Client: What surface of the target does the binder cover?

Consultant: It covers the exposed edge of a beta strand and the loops beside it, on a CBM-cenC domain-containing protein from unclassified Gammaproteobacteria. We have no binding measurements, so every structure and effect here is a computed prediction.

Client: The target sequence is: MCKRSALVSLGLLVALTLTGGHAWPAEPLFVNGGFEQGLVKPWGTGMYSEDRPLWWNSGDCDSTVELDERGPIEGIAALHIVNLTPRTAHVYGTVAQRVRIEPNRPYRITLWARGLDLASAGAVTLIVDEAWKVRPIALPGGSFAWTKLSGTFSLPADYADIRILSEDAGEAWIDDVRIEPLNTLLQ

The starting minibinder, 66 residues long, is: MRYDVNGMIKTREEVLDLIRIAREANGEVRIEPDPDGEYLMIILIYPDEDGDLRTIVFLADPDLLQ

Backbone model:
């Protein structure tokens, strides 16, 4: 199996043991972070039932999964978000995926993003808690080429809702969302 | 006073260091009122040593920057 590490080209699950064979089974089960399967379950509105829309908006904030012509390292698809309304309109759009975590354990989230005319820094954020207060990722304002963003979080709960949220005008493309325990990264 | 930075508790000195680091890296430092009106929402976005953008968001009392 080790010689076939190249067969597992994304080798990322094997990399979860790089901290000297960390035996803890509490790694989060996060899938389809690159949207290669489209916007499908377990992506959804977080705590909503199966009969709710996967992308939800309160107004003129829509999304689609489309080909990523300037994609970074992985995937040919990305989540494309278009919010036509300023922050003062209080319109938002969102999608989330619930993952199991260890309470009070630090985690790192990374993603790739591109922005077009985002009205403010934090127009698009990644949120992890039910109160929408813990926001480990915030996109820059304005327009920017594909870049990798990272943030960290810890929660007292045994789950996180990995939520992408748009709350201000502009467009963003999101790809390659990943989550892992932080202590693996600090070594 | 204790600050909750993405679920991790920091001292006032530690959050001031975070702001300083972001400014020294020529990053974005956005400060806006929290919707509840009592706090500032501070957003830090700055390049790390690999050139990737590190982001940090937290609430702070209005006197933090004074």
């Amino acid at each position: 199996m080790c010689k076939r590490s190249a067969l597992v080209s994304l080798g990322l699950l094997v990399a979860l043991t790089l901290t000297g064979g960390h035996a803890w089974p509490a790694e989060p089960l996060f899938v389809n972070g690159g949207f290669e399967q489209g916007l499908v379950k377990p992506w959804g509105t977080g705590m909503y039932s199966e009969d709710r829309p996967l992308w939800w908006n309160s107004g003129d904030c829509d999304s689609t999964v489309e080909l990523d012509e300037r994609g970074p390292i992985e995937g040919i698809a990305a989540l494309h978000i278009v919010n036509l309304t300023p922050r003062t309109a209080h319109v938002y759009g969102t999608v989330a995926q619930r993952v199991r975590i260890e309470p009070n354990r630090p985690y790192r989230i990374t993603l790739w993003a591109r922005g077009l005319d985002l009205a403010s820094a934090g127009a698009v954020t990644l949120i992890v808690d039910e109160a929408w207060k813990v926001r480990p990722i915030a996109l820059p304002g304005g327009s920017f080429a594909w870049t990798k963003l990272s943030g960290t979080f810890s929660l007292p709960a045994d789950y996180a809702d990995i939520r992408i949220l748009s709350e201000d005008a502009g467009e963003a493309w999101i790809d390659d969302v990943r989550i892992e325990p932080l202590n693996t990264l600090l070594q | 006073m204790r600050y909750d930075v993405n679920g991790m508790i920091k001292t006032r000195e530690e959050v001031l260091d975070l702001i300083r680091i972001a400014r020294e890296a020529n990053g974005e430092v956005r400060i806006e009122p929290d919707p509840d009106g009592e706090y500032l929402m501070i957003i830090l976005i700055y390049p790390d040593e690999d050139g990737d953008l590190r982001t940090i968001v937290f609430l702070a009392d209005p006197d933090l920057l004074q």

How do they meet?

Consultant: The binder's fifth strand pairs with the target's strand through backbone hydrogen bonds at Lys148 and Ser150. Other binder residues reach the target's Thr152 to Ser154, its loop from Arg135 to Pro140, and its Ala121.

Client: Take the binder replacements Asn6→Ser, Arg30→Lys and Ile43→Glu together. Good or bad for binding?

Consultant: Very bad, by prediction, with no reliable bound arrangement. In the start, binder Asn6 hydrogen-bonds to the backbone of target Thr152 and Ser154 and rests on Phe153, while binder Arg30 and Ile43 lie by target Ala121. Serine may be too short, or glutamate too polar, but the effects can't be separated.

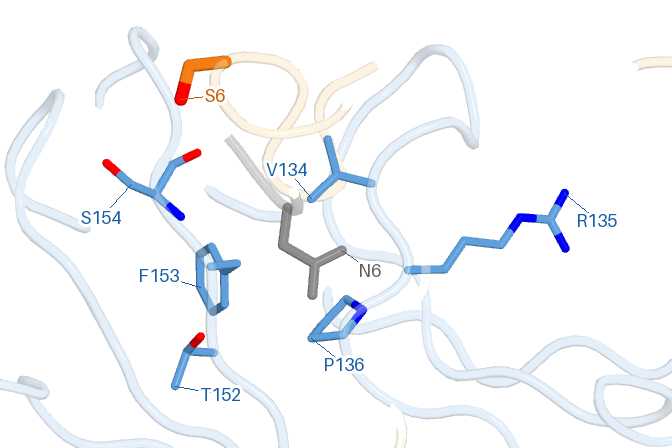
Asn6→Ser is overlaid on the earlier pose near target Thr152, Phe153 and Ser154, with the old side chain gray, the new one orange and target residues blue. In every panel, a dashed line is a polar contact in that particular model; only those that persist from model to model count as bonds in the text.

Client: Quick sanity check on Arg30→Leu, Glu32→Ile and Leu53→Val: gain, loss, or wash?

Consultant: A large predicted loss. Binder Leu30 still meets target Ala121, and Ile32 only grazes target Arg87. Valine at 53 keeps the strand pairing but leaves target Pro140 for Thr147 and Leu149. Leucine's longer reach to the proline may be what is missing.

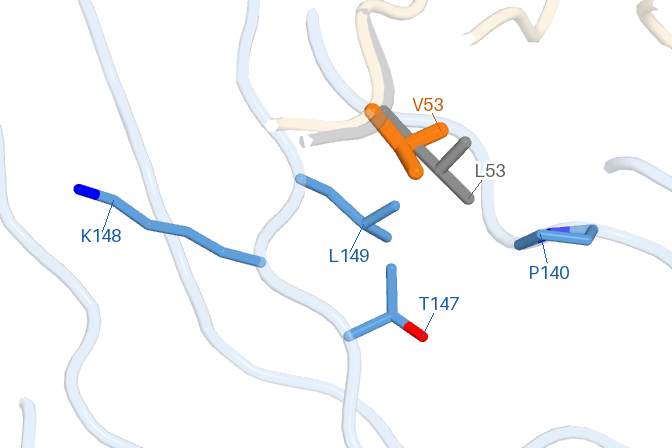
Leu53→Val is shown with target Pro140, Thr147, Lys148 and Leu149.

Client: Are Met8→Lys, Glu28→Lys and Ile43→Met tolerated without loss of affinity?

Consultant: No, predicted affinity falls sharply, and the binder finds no convincing placement. Its Met8 lies on target Thr152, where a charged lysine may fit poorly. Its Glu28 and Ile43 only skim the target near Ala121, so their contacts explain little.

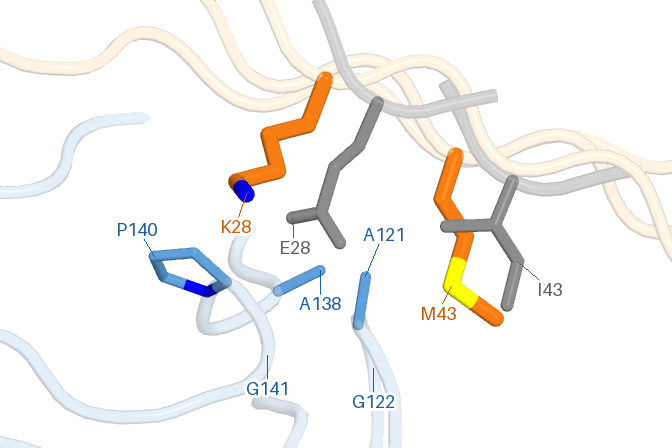
Ile43→Met and Glu28→Lys are shown near target Ala121, Ala138 and Pro140.

Client: Would Asn6→Asp with Val57→Ile make the binder better?

Consultant: Probably not; it looks far worse, without a dependable pose. Aspartate lacks the amide that lets binder Asn6 donate a hydrogen bond to a backbone carbonyl, and isoleucine adds bulk where binder Val57 meets target Arg135. Either could contribute.

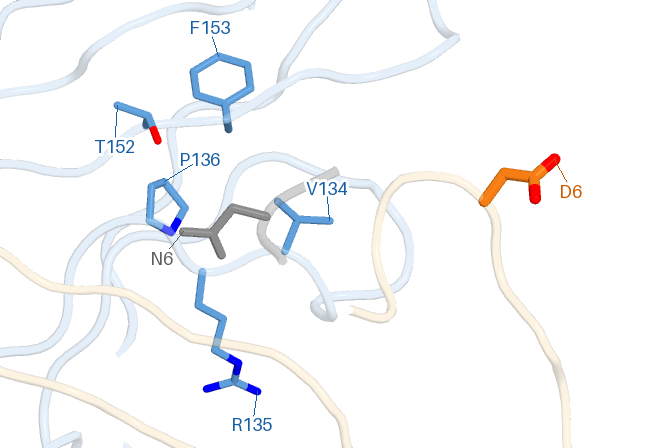
Asn6→Asp is overlaid on the earlier pose near target Arg135, Thr152 and Phe153.

Client: Good or bad for binding: Met8→Phe and Lys10→Phe?

Consultant: Good, the prediction says, and this design becomes the current lead with both replacements. Where binder Met8 meets only target Thr152, Phe8 spreads across Pro106, Thr152, Phe153 and Ser154. A flat, nonpolar ring plausibly suits that patch. Binder position 10 has no consistent contact before or after, which points toward Phe8 without isolating it.

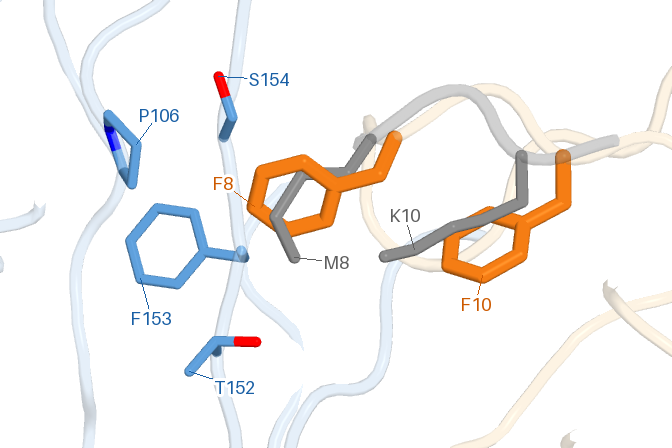
Met8→Phe and Lys10→Phe are shown with target Pro106, Thr152, Phe153 and Ser154.

Client: Glu28→Arg, Glu32→Gln and Arg54→Phe: gain, loss, or wash?

Consultant: A heavy predicted loss against the current lead, with no trustworthy pose. All three original residues touch the target only lightly: Glu28 near its Pro140, Glu32 near its Arg87 and Arg54 near its Ser150. Those contacts don't account for so large a drop.

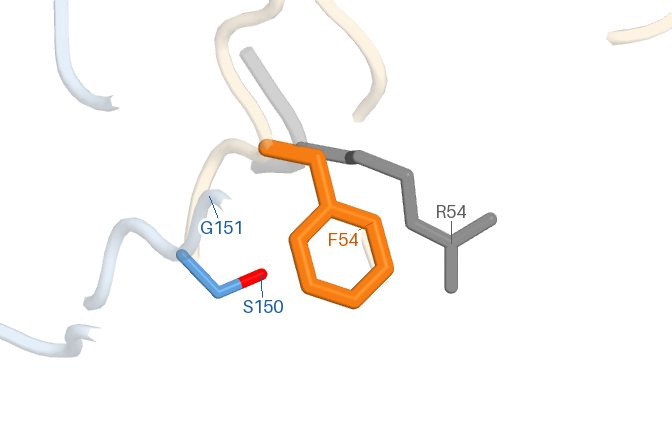
Arg54→Phe is overlaid on the earlier pose beside target Ser150 and Gly151.

Client: Are Val5→Ile, Phe8→Gln and Ala60→Thr tolerated without loss of affinity?

Consultant: No, some predicted affinity is lost. Binder Gln8 gives up the ring's whole patch, while positions 5 and 60 have no lasting contact either way. New hydrogen bonds, from binder Gly7 to target Ser154 and binder Glu28 to target Gly141, apparently don't make up for the lost packing.

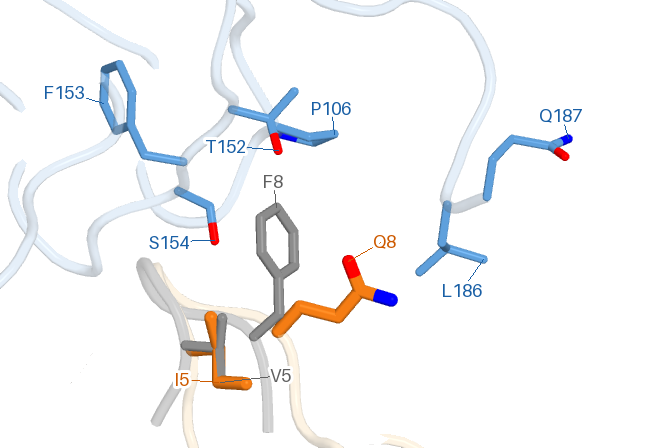
Phe8→Gln and Val5→Ile are shown with target Pro106, Thr152, Phe153 and Ser154.

Client: Would Phe8→Leu and Asp52→Gln improve the binder?

Consultant: Probably not; the model rates it much worse and can't place it with confidence. Leucine is nonpolar but lacks the ring's broad face. Binder Asp52 lies against target Lys148, so glutamine may also remove a helpful opposite charge.

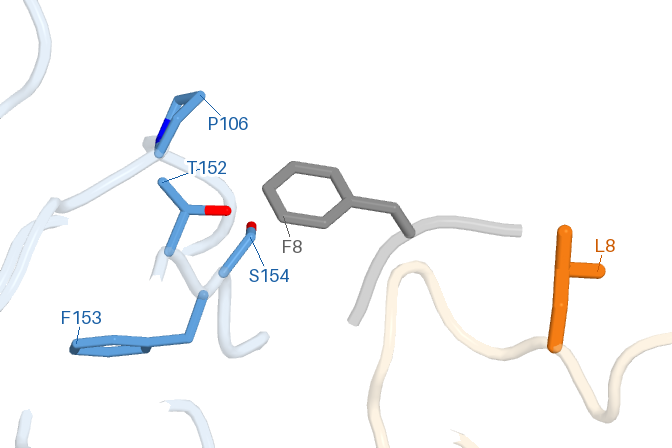
Phe8→Leu is overlaid on the earlier pose near target Pro106, Thr152 and Phe153.

Client: Are Asn6→Thr and Thr55→Trp good or bad for binding?

Consultant: Very bad in the prediction, and no clear complex emerges. In the current lead, binder Asn6 hydrogen-bonds to the backbone of target Arg135 and Thr152. Binder Thr55 does the same with target Pro136 and Ala138, while nestling against Ile137 and Leu149. Threonine at 6 has less reach, and tryptophan at 55 trades a small hydroxyl-bearing group for one that probably crowds the site.

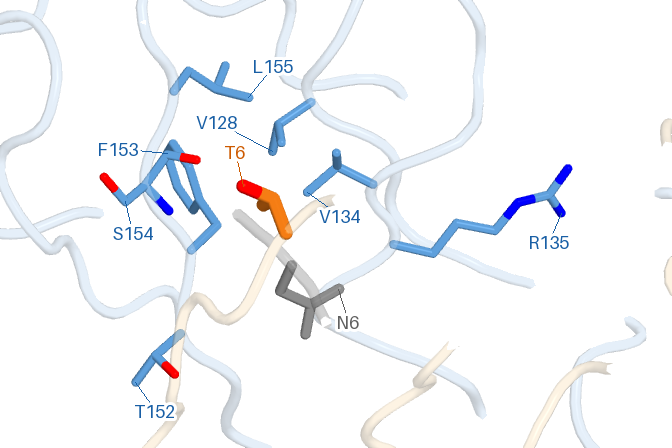
Asn6→Thr is overlaid on the earlier pose near target Val134, Arg135, Thr152 and Phe153.

Client: A quick check on Glu32→Trp and Ile43→Gly: gain, loss, or wash?

Consultant: A steep predicted loss, with the placement left uncertain. Binder Ile43 leans on target Ala121 in the current lead; glycine removes that side chain and may weaken the binder's fourth strand. Tryptophan also adds considerable bulk where binder Glu32 brushes target Arg87 and Ser120.

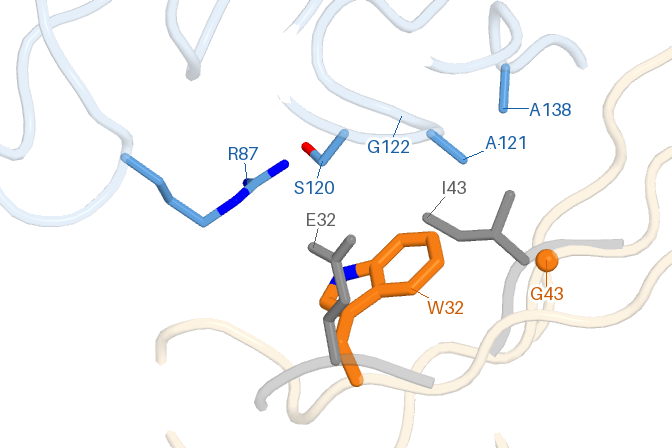
Glu32→Trp and Ile43→Gly are overlaid on the earlier pose near target Arg87, Ser120 and Ala121.

Client: Does affinity survive Ile45→Leu, Leu53→Arg and Thr55→Ile?

Consultant: No, it is predicted to drop severely, and no credible pose remains. Binder Ile45 covers target Ala138 and Pro140, and binder Leu53 covers target Pro140 and Leu149. Arginine brings a charge to this nonpolar surface, while isoleucine at 55 has no hydroxyl to offer the target backbone. Both are plausible causes.

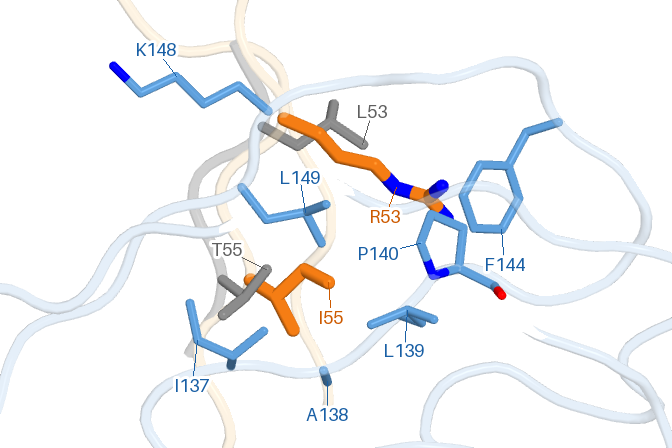
Thr55→Ile and Leu53→Arg are overlaid on the earlier pose near target Ile137, Ala138, Pro140 and Leu149.

Client: Would Phe8→Thr and Val57→Glu make a better binder?

Consultant: Probably not; it looks far worse and has no well-defined pose. Threonine is likely too small for the patch under binder Phe8. Glutamate at 57 could in principle pair with target Arg135, where valine rests, but there is no sign of a benefit in this combination.

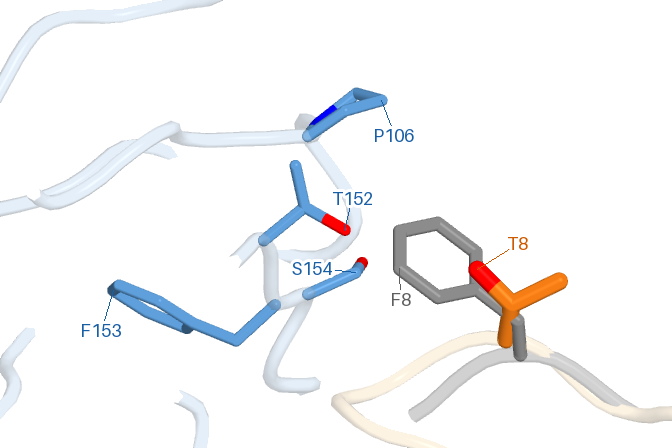
Phe8→Thr is overlaid on the earlier pose near target Pro106, Thr152, Phe153 and Ser154.

Client: Good or bad for binding: Phe8→Met with Leu53→Val?

Consultant: Predicted to be very bad, and the binder shifts. Its Met8 only grazes target Thr152. Its Val53 keeps the strand pairing and target Leu149 but again misses Pro140. Thinning the packing at two separate places may be what lets it slip.

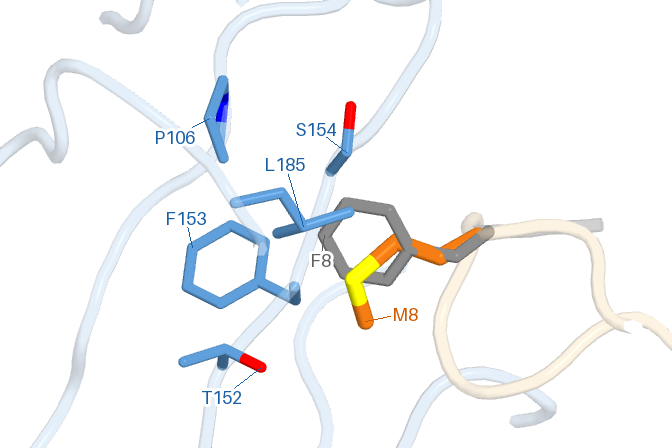
Phe8→Met is shown with target Pro106, Thr152, Phe153 and Ser154.

Client: Are Asn6→Asp, Arg30→Glu and Val57→Ile a gain, a loss, or a wash?

Consultant: A large predicted loss, in a displaced pose. Binder Asp6 keeps its bonds to target Arg135 and Ser154 but loses the one to Thr152, consistent with the missing amide donor. Binder Glu30 stays on target Ala121, and Ile57 adds target Thr125 and Ala138 to Arg135. Broader contact there doesn't rescue the design.

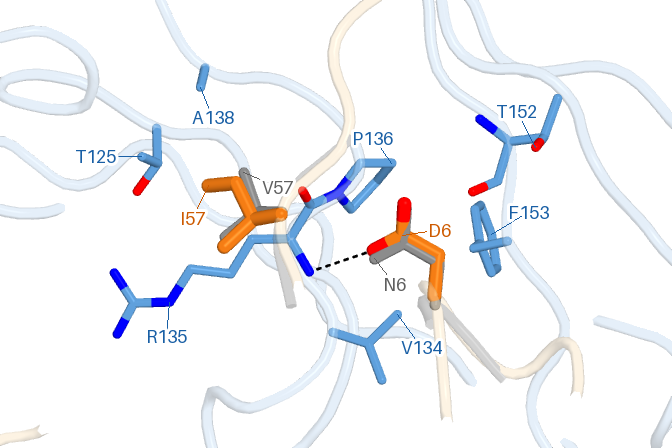
Asn6→Asp and Val57→Ile are shown with target Thr125, Arg135, Ala138 and Thr152.

Client: Are Glu28→Ile, Arg30→His and Arg54→Ile tolerated without loss of affinity?

Consultant: Yes, and predicted affinity even improves, so all three carry forward into the current lead. Binder Ile28 settles on target Pro140, which glutamate only skims, and a nonpolar side chain plausibly suits that ring. Binder His30 keeps target Ala121, and Ile54 remains marginal at target Ser150. Binder Glu32 and Pro35 now rest on target Arg87 and His90, respectively, though binder Ile43 loses its packing on Ala121. No single replacement can take the credit.

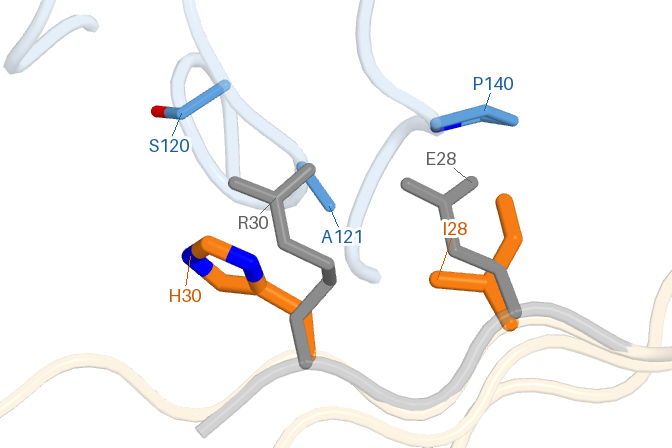
Glu28→Ile and Arg30→His are shown near target Ser120, Ala121 and Pro140, with the old binder overlaid on the new pose.

Client: Would Phe8→Tyr, Ile28→Leu and Gly51→Asp make the binder better?

Consultant: Probably not; it looks much worse, and the pose moves. Binder Tyr8 keeps target Phe153 and Ser154 but loses Pro106 and Thr152, and binder Leu28 comes off target Pro140. Position 51 stays in faint contact with target Thr147. Even similar side chains can change the fit, although these losses might follow from the movement.

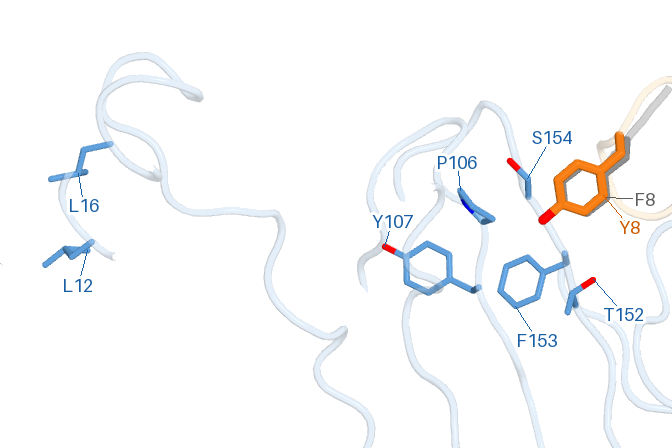
Phe8→Tyr is shown with target Pro106, Thr152, Phe153 and Ser154.

Client: What about Phe10→Ala, Asp52→Trp and Val57→Ser: good or bad?

Consultant: Bad for predicted binding. In the current lead, binder Phe10 lies on target Ser9 and Leu10, a contact alanine loses. Binder Trp52 adds target Trp112 to Lys148, and Ser57 swaps packing on target Arg135 for a hydrogen bond to its backbone. Binder Asn6, Pro35 and Thr55 each lose a packing partner, so despite a few gains elsewhere, the trade seems unfavorable.

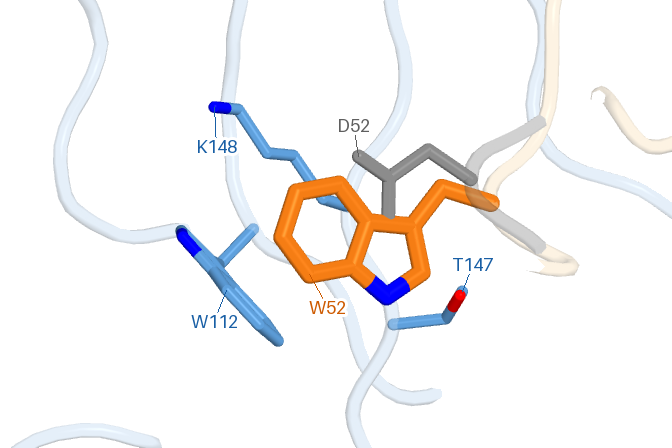
Asp52→Trp is shown with target Trp112, Thr147 and Lys148.

Client: Quick sanity check on Phe8→Met and Ile45→Val: gain, loss, or wash?

Consultant: A predicted loss, with a shifted pose. Binder Met8 again just brushes target Thr152, and the shorter Val45 loses target Pro140 and hardly reaches Ala138. Binder Ile43 and Thr55 pick up packing on target Ala121 and Ala138, respectively, but evidently not enough.

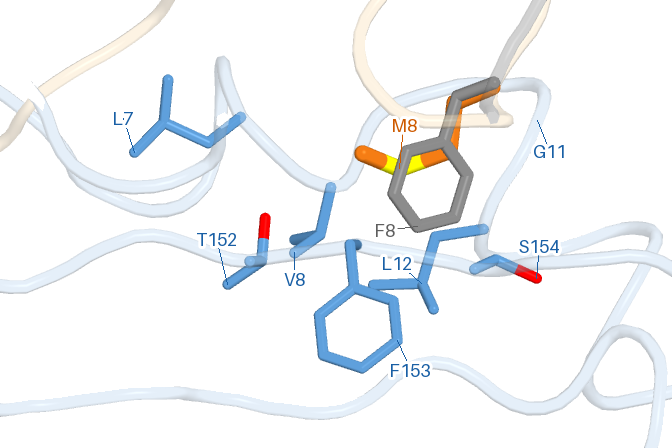
Phe8→Met is shown with target Thr152, Phe153 and Ser154.

Client: Which design is best overall?

Consultant: The one carrying Met8→Phe, Lys10→Phe, Glu28→Ile, Arg30→His and Arg54→Ile. It is predicted to bind better than the start, with a confidently modelled interface.

Its sequence is: MRYDVNGFIFTREEVLDLIRIAREANGIVHIEPDPDGEYLMIILIYPDEDGDLITIVFLADPDLLQ

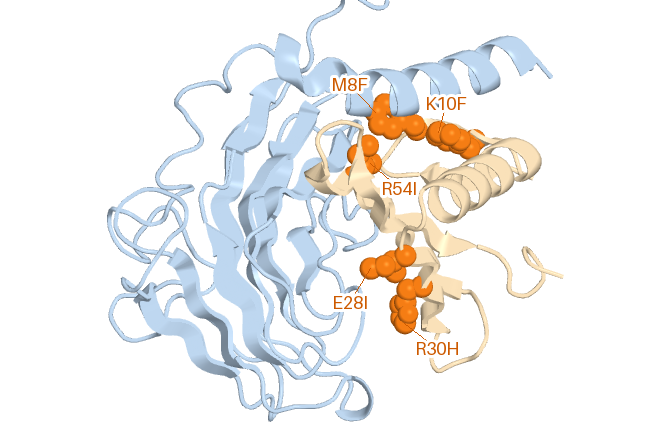
The whole final complex has the target in pale blue, the binder in pale orange and the side chains that differ from the start as orange spheres.

Client: So what does this target want from a binder?

Consultant: The predictions favor a strand paired with target Lys148 and Ser150, supported by two polar binder residues that bond to the target backbone: Asn6 at Thr152 and Thr55 at Pro136 and Ala138.

Around these, they favor well-fitted nonpolar side chains: binder Phe8 on the target's Pro106 and Phe153 patch, Ile28, Ile45 and Leu53 around its Pro140, and Val57 on its Arg135. At the edges, binder His30 meets target Ala121, Asp52 meets Lys148, and Glu32 forms a salt bridge with Arg87. Binder Phe10 on target Ser9 and Leu10 is less certain, since that contact comes and goes.

They disfavor replacing binder Asn6 or Thr55, exchanging Phe8 even for tyrosine, shortening positions 45 or 53, and putting a charge at 53. Every design changes several residues at once, so these preferences are inferred from combinations.